Side-chain substitutions in a minibinder for a Gnk2-homologous domain

The target was a Gnk2-homologous domain of cysteine-rich receptor-like protein kinase 38 from Arabidopsis thaliana.

Target sequence: PSPVAIDTFAKNMTLFRQEWEAMVDRTLEAVTIDNSTTVLKYYGALKSEFSEFPNVYMMMQCTPDINSGACKRCLQASVTYFRDQNWGRQGGGICRPSCVFRWEFYPF

Starting binder sequence: SEKERYIRALKAEIKRLAEKYRKGEYTDEDSFRAIGVKIALKMSIKKFGFSREEAEEAIAALEPYFKELGFPN

Backbone model:
């Protein structure tokens, strides 16, 4: 598939990409916060307002049986896969055995 | 078992969130956390090899809480 054909849902895709990447960074940081008081050991979820889109939702999660380095690697690989194979879609996610990454324009 | 303990922890967490909802103390962050619990259940079914019966039982145990919080199945 050609990502160029579906890359035009925003008037300024360069700005959208910049805001999206910043949100990825913030969500990865949130996943690495140690929260021993919850069952969700590796979880980050954010809602953000982009310049052209009032609501963008992003979530990252890892299963509790892996260490933090493995979690980060799994999530980074998942984001890279979306960048490389799915960029231009108006949301979506990557589900791996040990982690999940997802973003949408609606709460999910 | 460790799997059973994990399901109990998921149930306890969503139950706690449902109580916050009933008290009028439920926040956007609580809603995001509830979403995380739902996804953790789905991932656990996939990764930890629950039988179909075990998976359906775990989902059924949590479903009333998700309904109370306004989530679809």
């Amino acid at each position: 598939p050609s990502p160029v054909a579906i890359d035009t849902f925003a008037k300024n895709m360069t700005l959208f990409r910049q805001e999206w990447e910043a949100m990825v960074d913030r969500t990865l940081e949130a996943v690495t916060i140690d929260n021993s008081t919850t069952v969700l050991k590796y979880y980050g979820a954010l809602k953000s307002e982009f310049s052209e889109f009032p609501n963008v939702y992003m979530m990252m999660q890892c299963t509790p049986d892996i260490n933090s380095g493995a979690c980060k690697r799994c999530l980074q690989a998942s984001v890279t896969y979306f960048r490389d194979q799915n960029w231009g879609r108006q949301g979506g996610g990557i589900c791996r055995p040990s982690c999940v990454f997802r973003w949408e324009f609606y709460p999910f | 078992s460790e799997k059973e303990r994990y399901i109990r922890a998921l149930k306890a967490e969503i139950k706690r969130l449902a109580e916050k909802y009933r008290k009028g103390e439920y926040t956007d962050e609580d809603s995001f956390r509830a979403i995380g619990v739902k996804i953790a259940l789905k991932m656990s079914i996939k990764k930890f090899g629950f039988s179909r019966e075990e998976a359906e039982e775990a989902i059924a145990a949590l479903e009333p809480y998700f309904k109370e919080l306004g989530f679809p199945n």

All structures and binding outcomes described here were predicted, and none was measured experimentally.

(1) The binder mutation p.Ala40Leu enlarged a helix 2 residue that only grazed target Leu40 and Gln61. Compared with the starting baseline, it produced tighter predicted binding and was carried forward. The leucine rested against target Val39 and Thr63, and binder Arg33 gained contact with target Leu40. The larger hydrophobic group probably filled space that alanine had left empty.

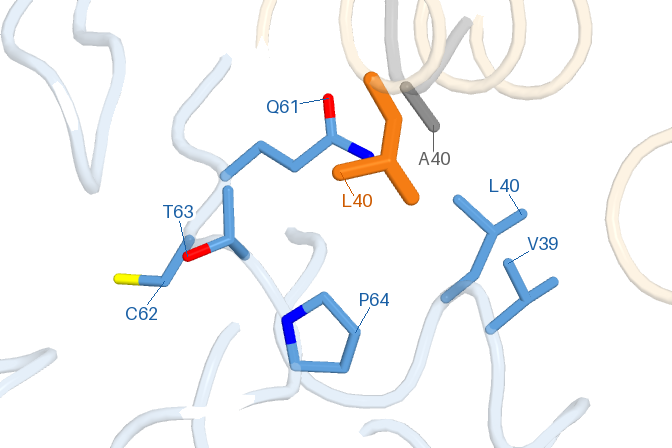
The p.Ala40Leu site, with the old side chain in gray, the new one in orange, and target residues including Val39, Leu40, Gln61 and Thr63 in blue. The close-ups each come from a single predicted structure, whose polar contacts are dashed; the text goes by what most predictions agree on, which may be fewer bonds.

(2) In helix 2, p.Gly36Asn replaced a glycine whose backbone hydrogen-bonded to target Gln61. The computed verdict on binding was strongly unfavorable, and the baseline stood. The mutant could not be placed reliably on the target. A backbone lying so close may have left no room for asparagine.

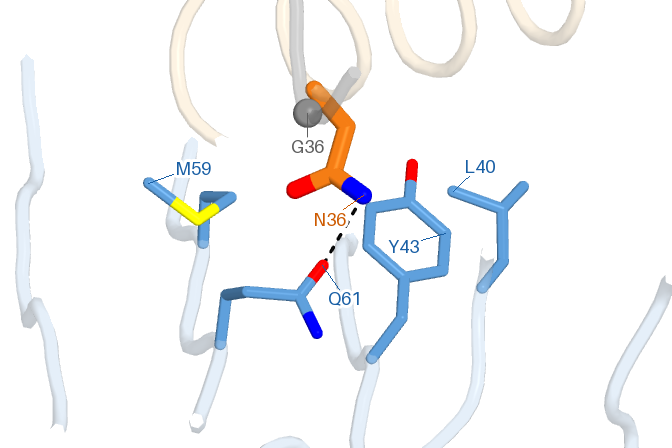
The p.Gly36Asn site with target Leu40, Tyr43, Met59 and Gln61.

(3) The mutation p.Gly36Glu put a flexible, acidic side chain at the same position beside target Gln61. This mutant was predicted to rank far below the baseline and was set aside. No dependable binding geometry emerged. Crowding was a plausible cause, perhaps compounded by burial of a charge.

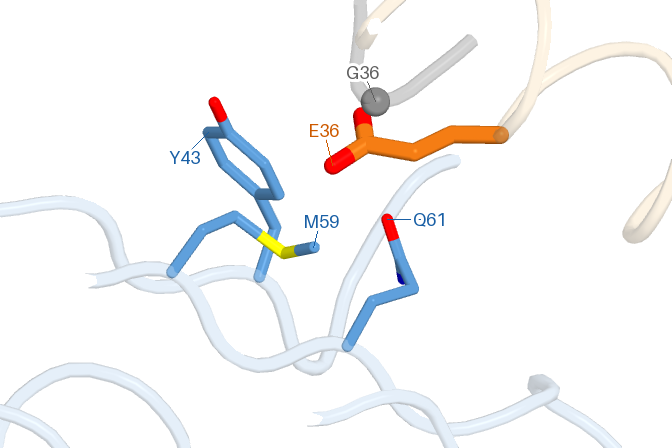
The p.Gly36Glu site with target Tyr43, Met59 and Gln61.

(4) A double mutant combined p.Lys47Arg and p.Asn73Asp. Binder Lys47, in helix 2, had hydrogen-bonded to target Thr63 and Ser98 and formed a salt bridge with target Asp65, while the binder's terminal Asn73 had no consistent partner. The pair was expected to weaken binding and was dropped. The modelled complex was uncertain. Arginine's broader tip may have fitted the polar site poorly, but the two effects could not be separated.

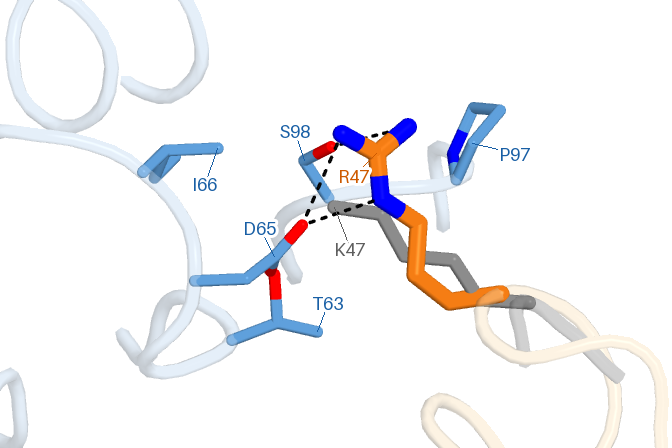
The p.Lys47Arg site with target Thr63, Asp65 and Ser98.

(5) The mutation p.Ser44Ile changed a helix 2 serine that made no lasting contact with the target. It favored binding in the model and joined the baseline. Isoleucine only brushed target Pro64, while binder Tyr6 lost contact with target Val39. These small changes did not clearly explain the gain.

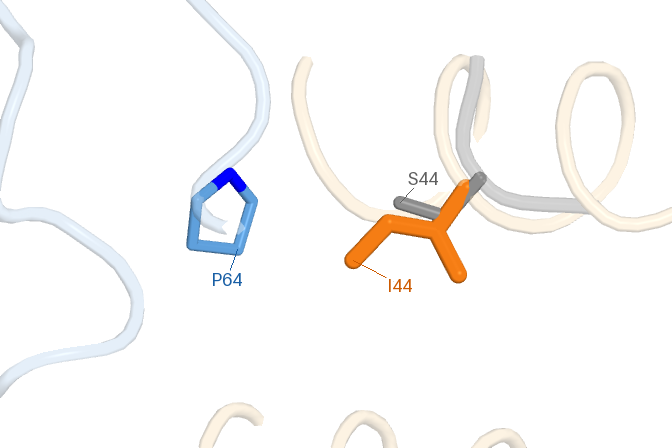
The p.Ser44Ile site with target Pro64.

(6) With p.Gly36Ala, a methyl group was added where the binder backbone bonded to target Gln61. The predicted effect on binding was highly unfavorable, so glycine stayed. No trustworthy complex was obtained. Since alanine normally stabilizes helices, the likeliest explanation was that even a methyl group obstructed the approach to the target.

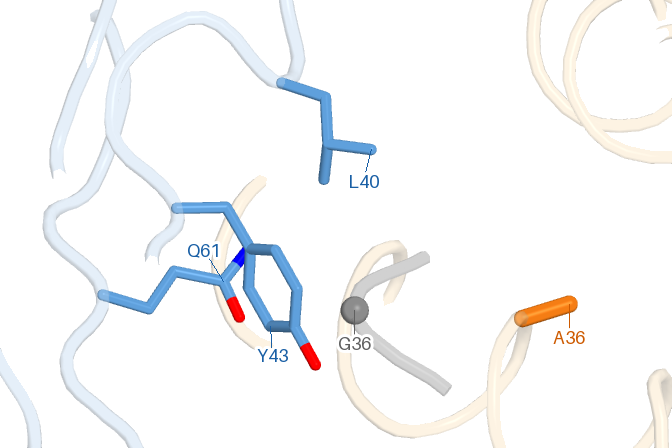
The p.Gly36Ala mutant laid onto the baseline's pose, with target Leu40, Tyr43 and Gln61.

(7) The mutation p.Met43Ile replaced a helix 2 methionine lying against target Thr63, Cys99 and Val100. It produced looser predicted binding than the baseline and was not kept. Isoleucine retained target Thr63 and Val100 but exchanged Cys99 for Cys95, and binder Ile39 gained contact with target Val100. A short, branched side chain may have followed this surface less well than a long, flexible one.

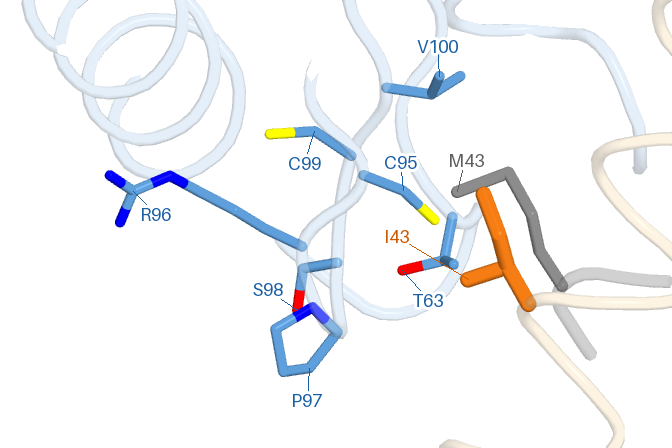
The p.Met43Ile site with target Thr63, Cys95, Cys99 and Val100.

(8) In p.Ser31Arg, a helix 2 residue without a regular target partner became long and basic. The computed verdict was favorable, and the mutant became the baseline. Arginine lightly touched target Pro107 and Phe108. Its reach may have extended the interface toward that loop, although such faint contact offered only a partial explanation.

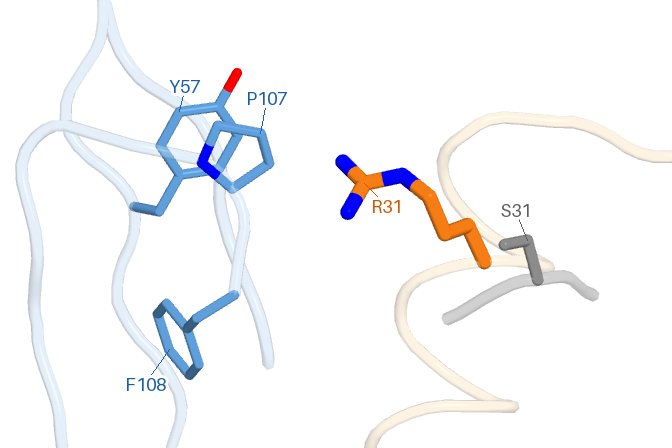
The p.Ser31Arg site with target Tyr57, Pro107 and Phe108.

(9) The mutation p.Lys47Leu substituted a hydrocarbon side chain for the binder lysine engaging target Thr63, Asp65 and Ser98. The mutant was predicted to rank far below the baseline, and lysine was retained. Leucine still touched target Thr63, but the hydrogen bonds and salt bridge disappeared, as did a bond from binder Arg33 to target Thr38. The site appeared to need a well-placed, positively charged hydrogen-bond donor.

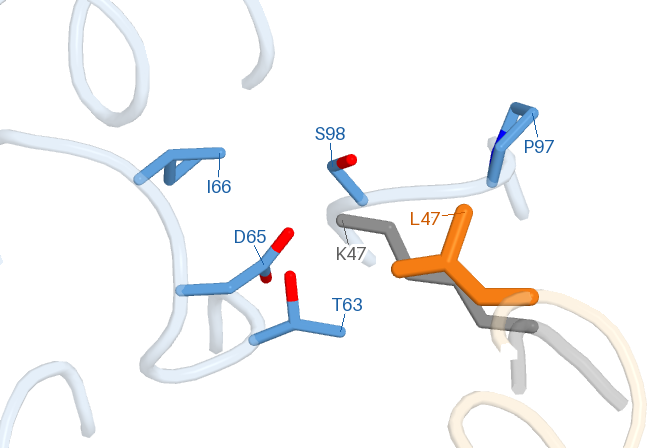
The p.Lys47Leu site with target Thr63, Asp65 and Ser98.

(10) In helix 1, p.Ala9Glu replaced an alanine that touched target Val39. It was expected to improve binding and was adopted. Glutamate lay against target Thr38 and Val39 and hydrogen-bonded to the latter's backbone. Binder Tyr6 and Glu13 gained contacts with the same loop, while binder Arg33 lost its hold there. Pairing a carboxylate with a backbone amide probably helped anchor helix 1.

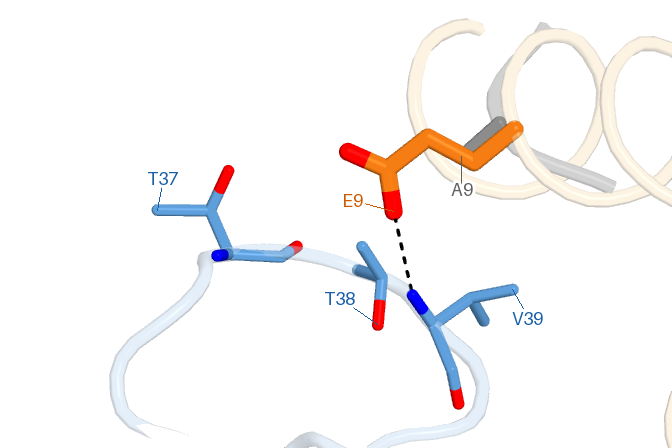
The p.Ala9Glu site with target Thr37, Thr38 and Val39.

(11) The helix 2 mutations p.Phe32Leu and p.Met43Gln were made together. The phenylalanine had touched target Tyr57, Pro107 and Phe108 and made a backbone hydrogen bond to target Tyr43; the methionine had touched target Thr63 and Ser98 through Val100. The pair favored binding in the model, and both were kept. Leucine retained the ring's packing partners and added target Ala45, but lacked the backbone bond. Glutamine hydrogen-bonded to the backbone of target Arg96 and Cys99, and binder Asp28 gained a bond to target Tyr57. Better shape matching, new polar contacts or both could have contributed.

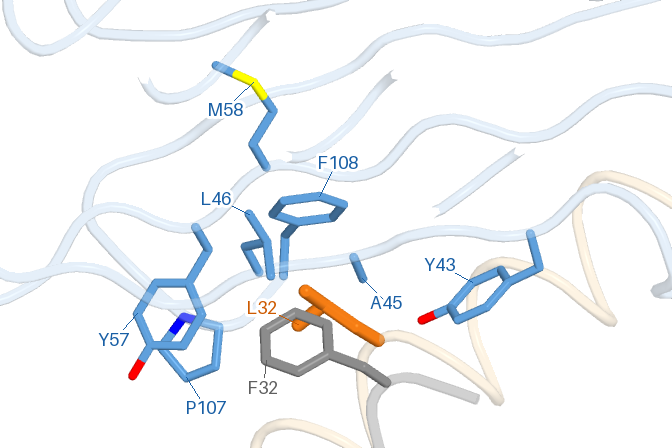
The p.Phe32Leu site with target Tyr43, Ala45, Tyr57, Pro107 and Phe108.

(12) The mutation p.Val37Trp enlarged a helix 2 residue resting against target Leu40. Its predicted effect was strongly unfavorable, and valine remained. Tryptophan found no additional partner, while binder Leu10, Arg31 and Ile35 lost packing with target Val39, Pro107 and Met59, respectively. The bulky ring probably shifted the binder's seating.

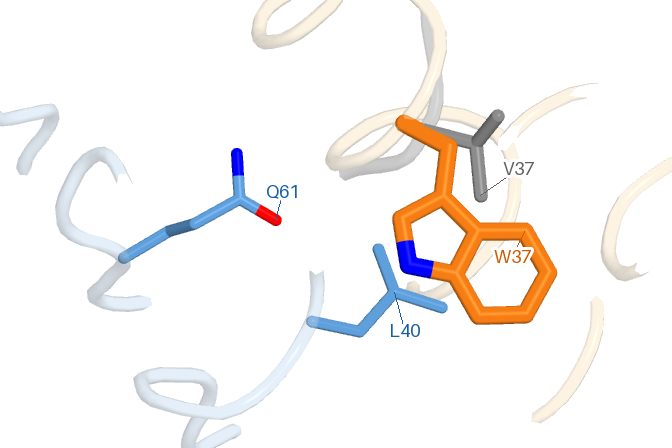
The p.Val37Trp site with target Leu40 and Gln61.

(13) With p.Leu40Val, the binder residue spanning target Val39, Leu40, Gln61 and Thr63 was shortened. This produced much looser predicted binding than the baseline and was rejected. Valine reached only target Leu40 and Gln61, the residues alanine had grazed, and binder Asp28 lost contact with target Tyr57 and Pro107. Leucine's length seemed necessary to fill the site.

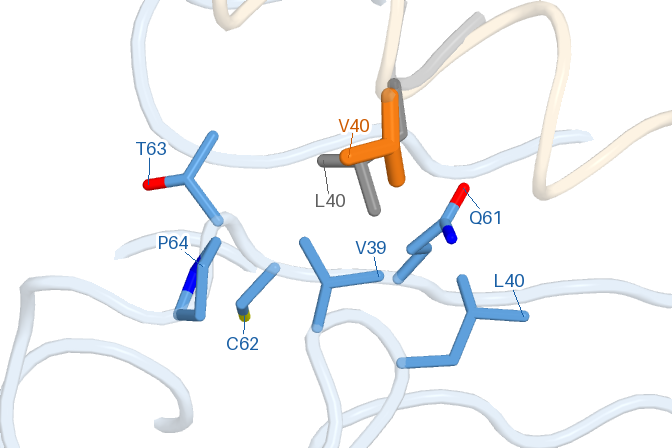
The p.Leu40Val site with target Val39, Leu40, Gln61 and Thr63.

(14) The reversion p.Leu32Phe replaced the leucine touching target Ala45, Tyr57, Pro107 and Phe108, leaving binder Gln43 in place. The computed verdict was unfavorable, and the baseline held. Phenylalanine regained the backbone bond to target Tyr43 but lost target Ala45, and binder Asp28 parted from target Tyr57. This comparison isolated a benefit of leucine, possibly a shape that let the nearby aspartate engage.

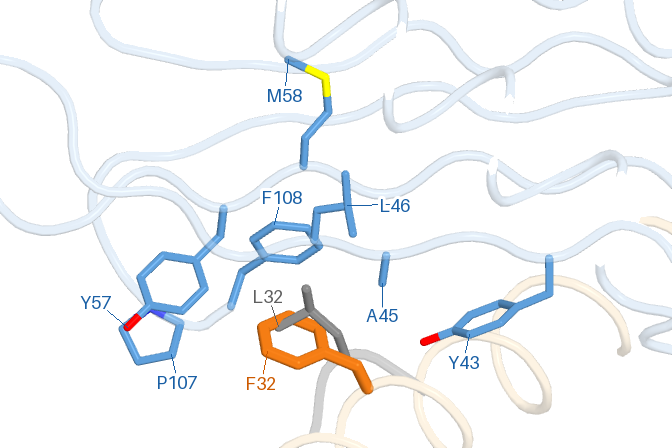
The p.Leu32Phe site with target Tyr43, Ala45, Tyr57, Pro107 and Phe108.

(15) The mutation p.Gly36Leu placed a hydrophobic group on the glycine bonded to target Gln61. The mutant was predicted to rank far below the baseline and was discarded. Leucine contacted target Tyr43, Met59 and Gln61, but binder Glu9 and Asp28 lost their hydrogen bonds to target Val39 and Tyr57, respectively. Like the other side chains tried here, it probably wedged the surfaces apart.

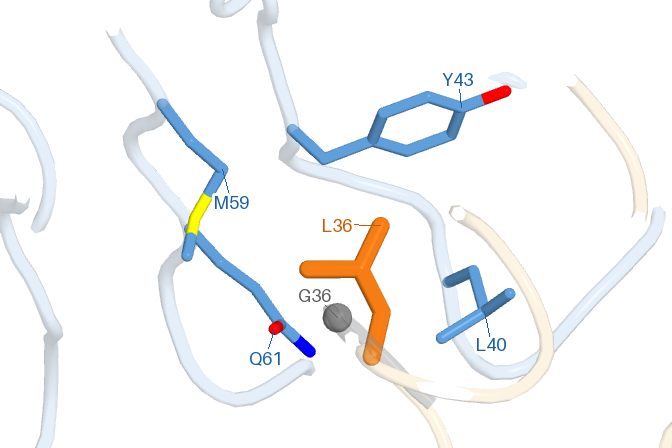
The p.Gly36Leu site with target Leu40, Tyr43, Met59 and Gln61.

(16) In p.Glu9Tyr, an aromatic residue replaced the helix 1 glutamate, which by then hydrogen-bonded to target Thr38 and the backbone of target Val39. It was expected to weaken binding greatly and was not adopted. Tyrosine touched target Val39 and Leu40 and bonded instead to the backbone of target Lys41, while binder Arg31 lost packing with target Pro107 and Phe108. The new bond apparently could not replace the carboxylate's grip.

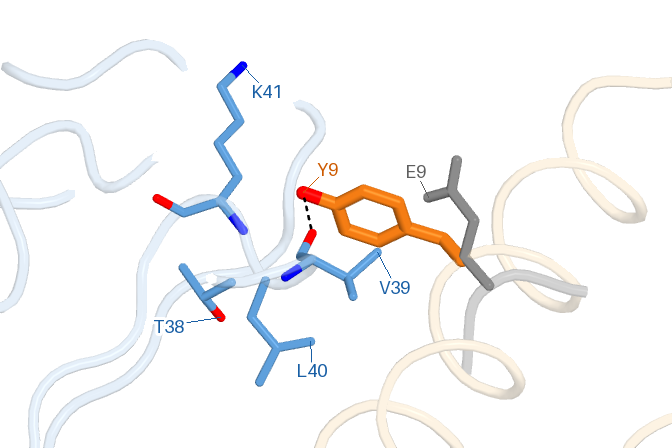
The p.Glu9Tyr site with target Thr38, Val39, Leu40 and Lys41.

(17) The mutation p.Leu32His introduced a polar ring where leucine met target Ala45, Tyr57, Pro107 and Phe108. It strongly disfavored binding in the model, so leucine stayed. Histidine made the backbone bond to target Tyr43 but packed only against Tyr57, and binder Asp28 lost contact with target Tyr57 and Pro107. This largely nonpolar patch seemed to prefer an aliphatic side chain to either ring.

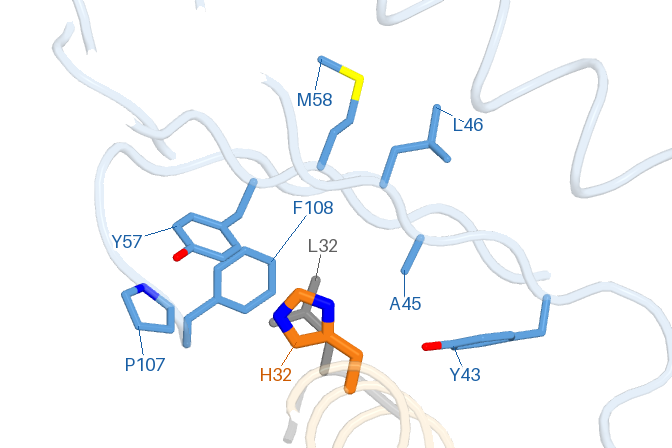
The p.Leu32His site with target Tyr43, Ala45, Tyr57, Pro107 and Phe108.

(18) With p.Glu9Leu, the glutamate bonded to target Thr38 and Val39 became a nonpolar residue of similar size. The predicted effect was highly unfavorable, and glutamate was retained. Leucine touched target Val39 without making those bonds, and binder Tyr6 lost contact with that valine. The carboxylate therefore appeared to matter more than bulk.

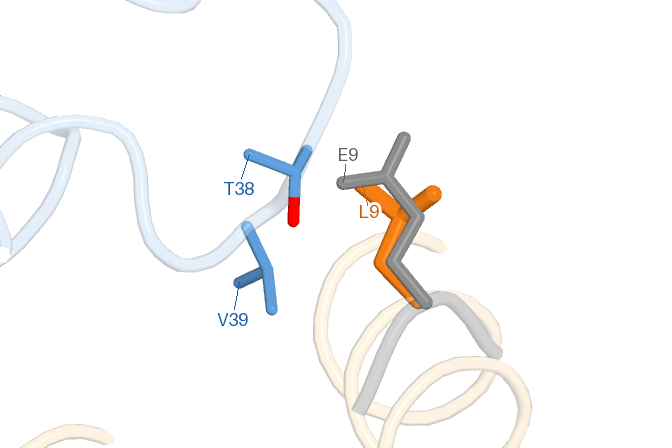
The p.Glu9Leu site with target Thr38 and Val39.

The best design was mutant 11, which carried p.Ala9Glu, p.Ser31Arg, p.Phe32Leu, p.Ala40Leu, p.Met43Gln and p.Ser44Ile. Its interface was modelled with confidence, and its predicted binding ranked far above that of the starting binder.

Final binder sequence: SEKERYIRELKAEIKRLAEKYRKGEYTDEDRLRAIGVKILLKQIIKKFGFSREEAEEAIAALEPYFKELGFPN

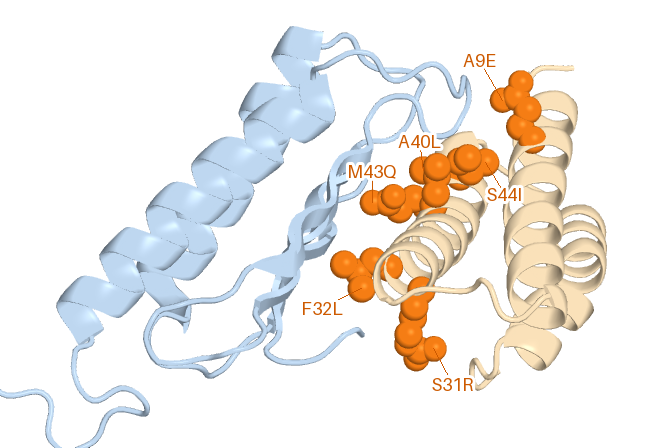
The whole final complex, with the target in pale blue, the binder in pale orange, and side chains that differ from the start as orange spheres.

The predictions favored a binder whose helix 2 lay close against the target's strands, with glycine at position 36 beside target Gln61. Around it they favored moderately sized aliphatic residues in the binder: Leu32 against target Ala45, Tyr57, Pro107 and Phe108, Val37 against target Leu40, and Leu40 reaching target Val39 and Thr63.

At the target's loops, they favored specific polar partners: binder Lys47 for target Thr63, Asp65 and Ser98, and binder Glu9 for target Thr38 and the Val39 backbone. Binder Arg31 and Ile44 also helped, for less clear reasons. Binder position 43 appeared to suit a long, unbranched side chain, although glutamine's own contribution was never isolated.

The binder changes to avoid, by these predictions, were adding a side chain at 36, tryptophan at 37, a shorter residue at 40, a ring at 32 (especially histidine), isoleucine at 43, and loss of the charged, hydrogen-bonding groups at 9 and 47.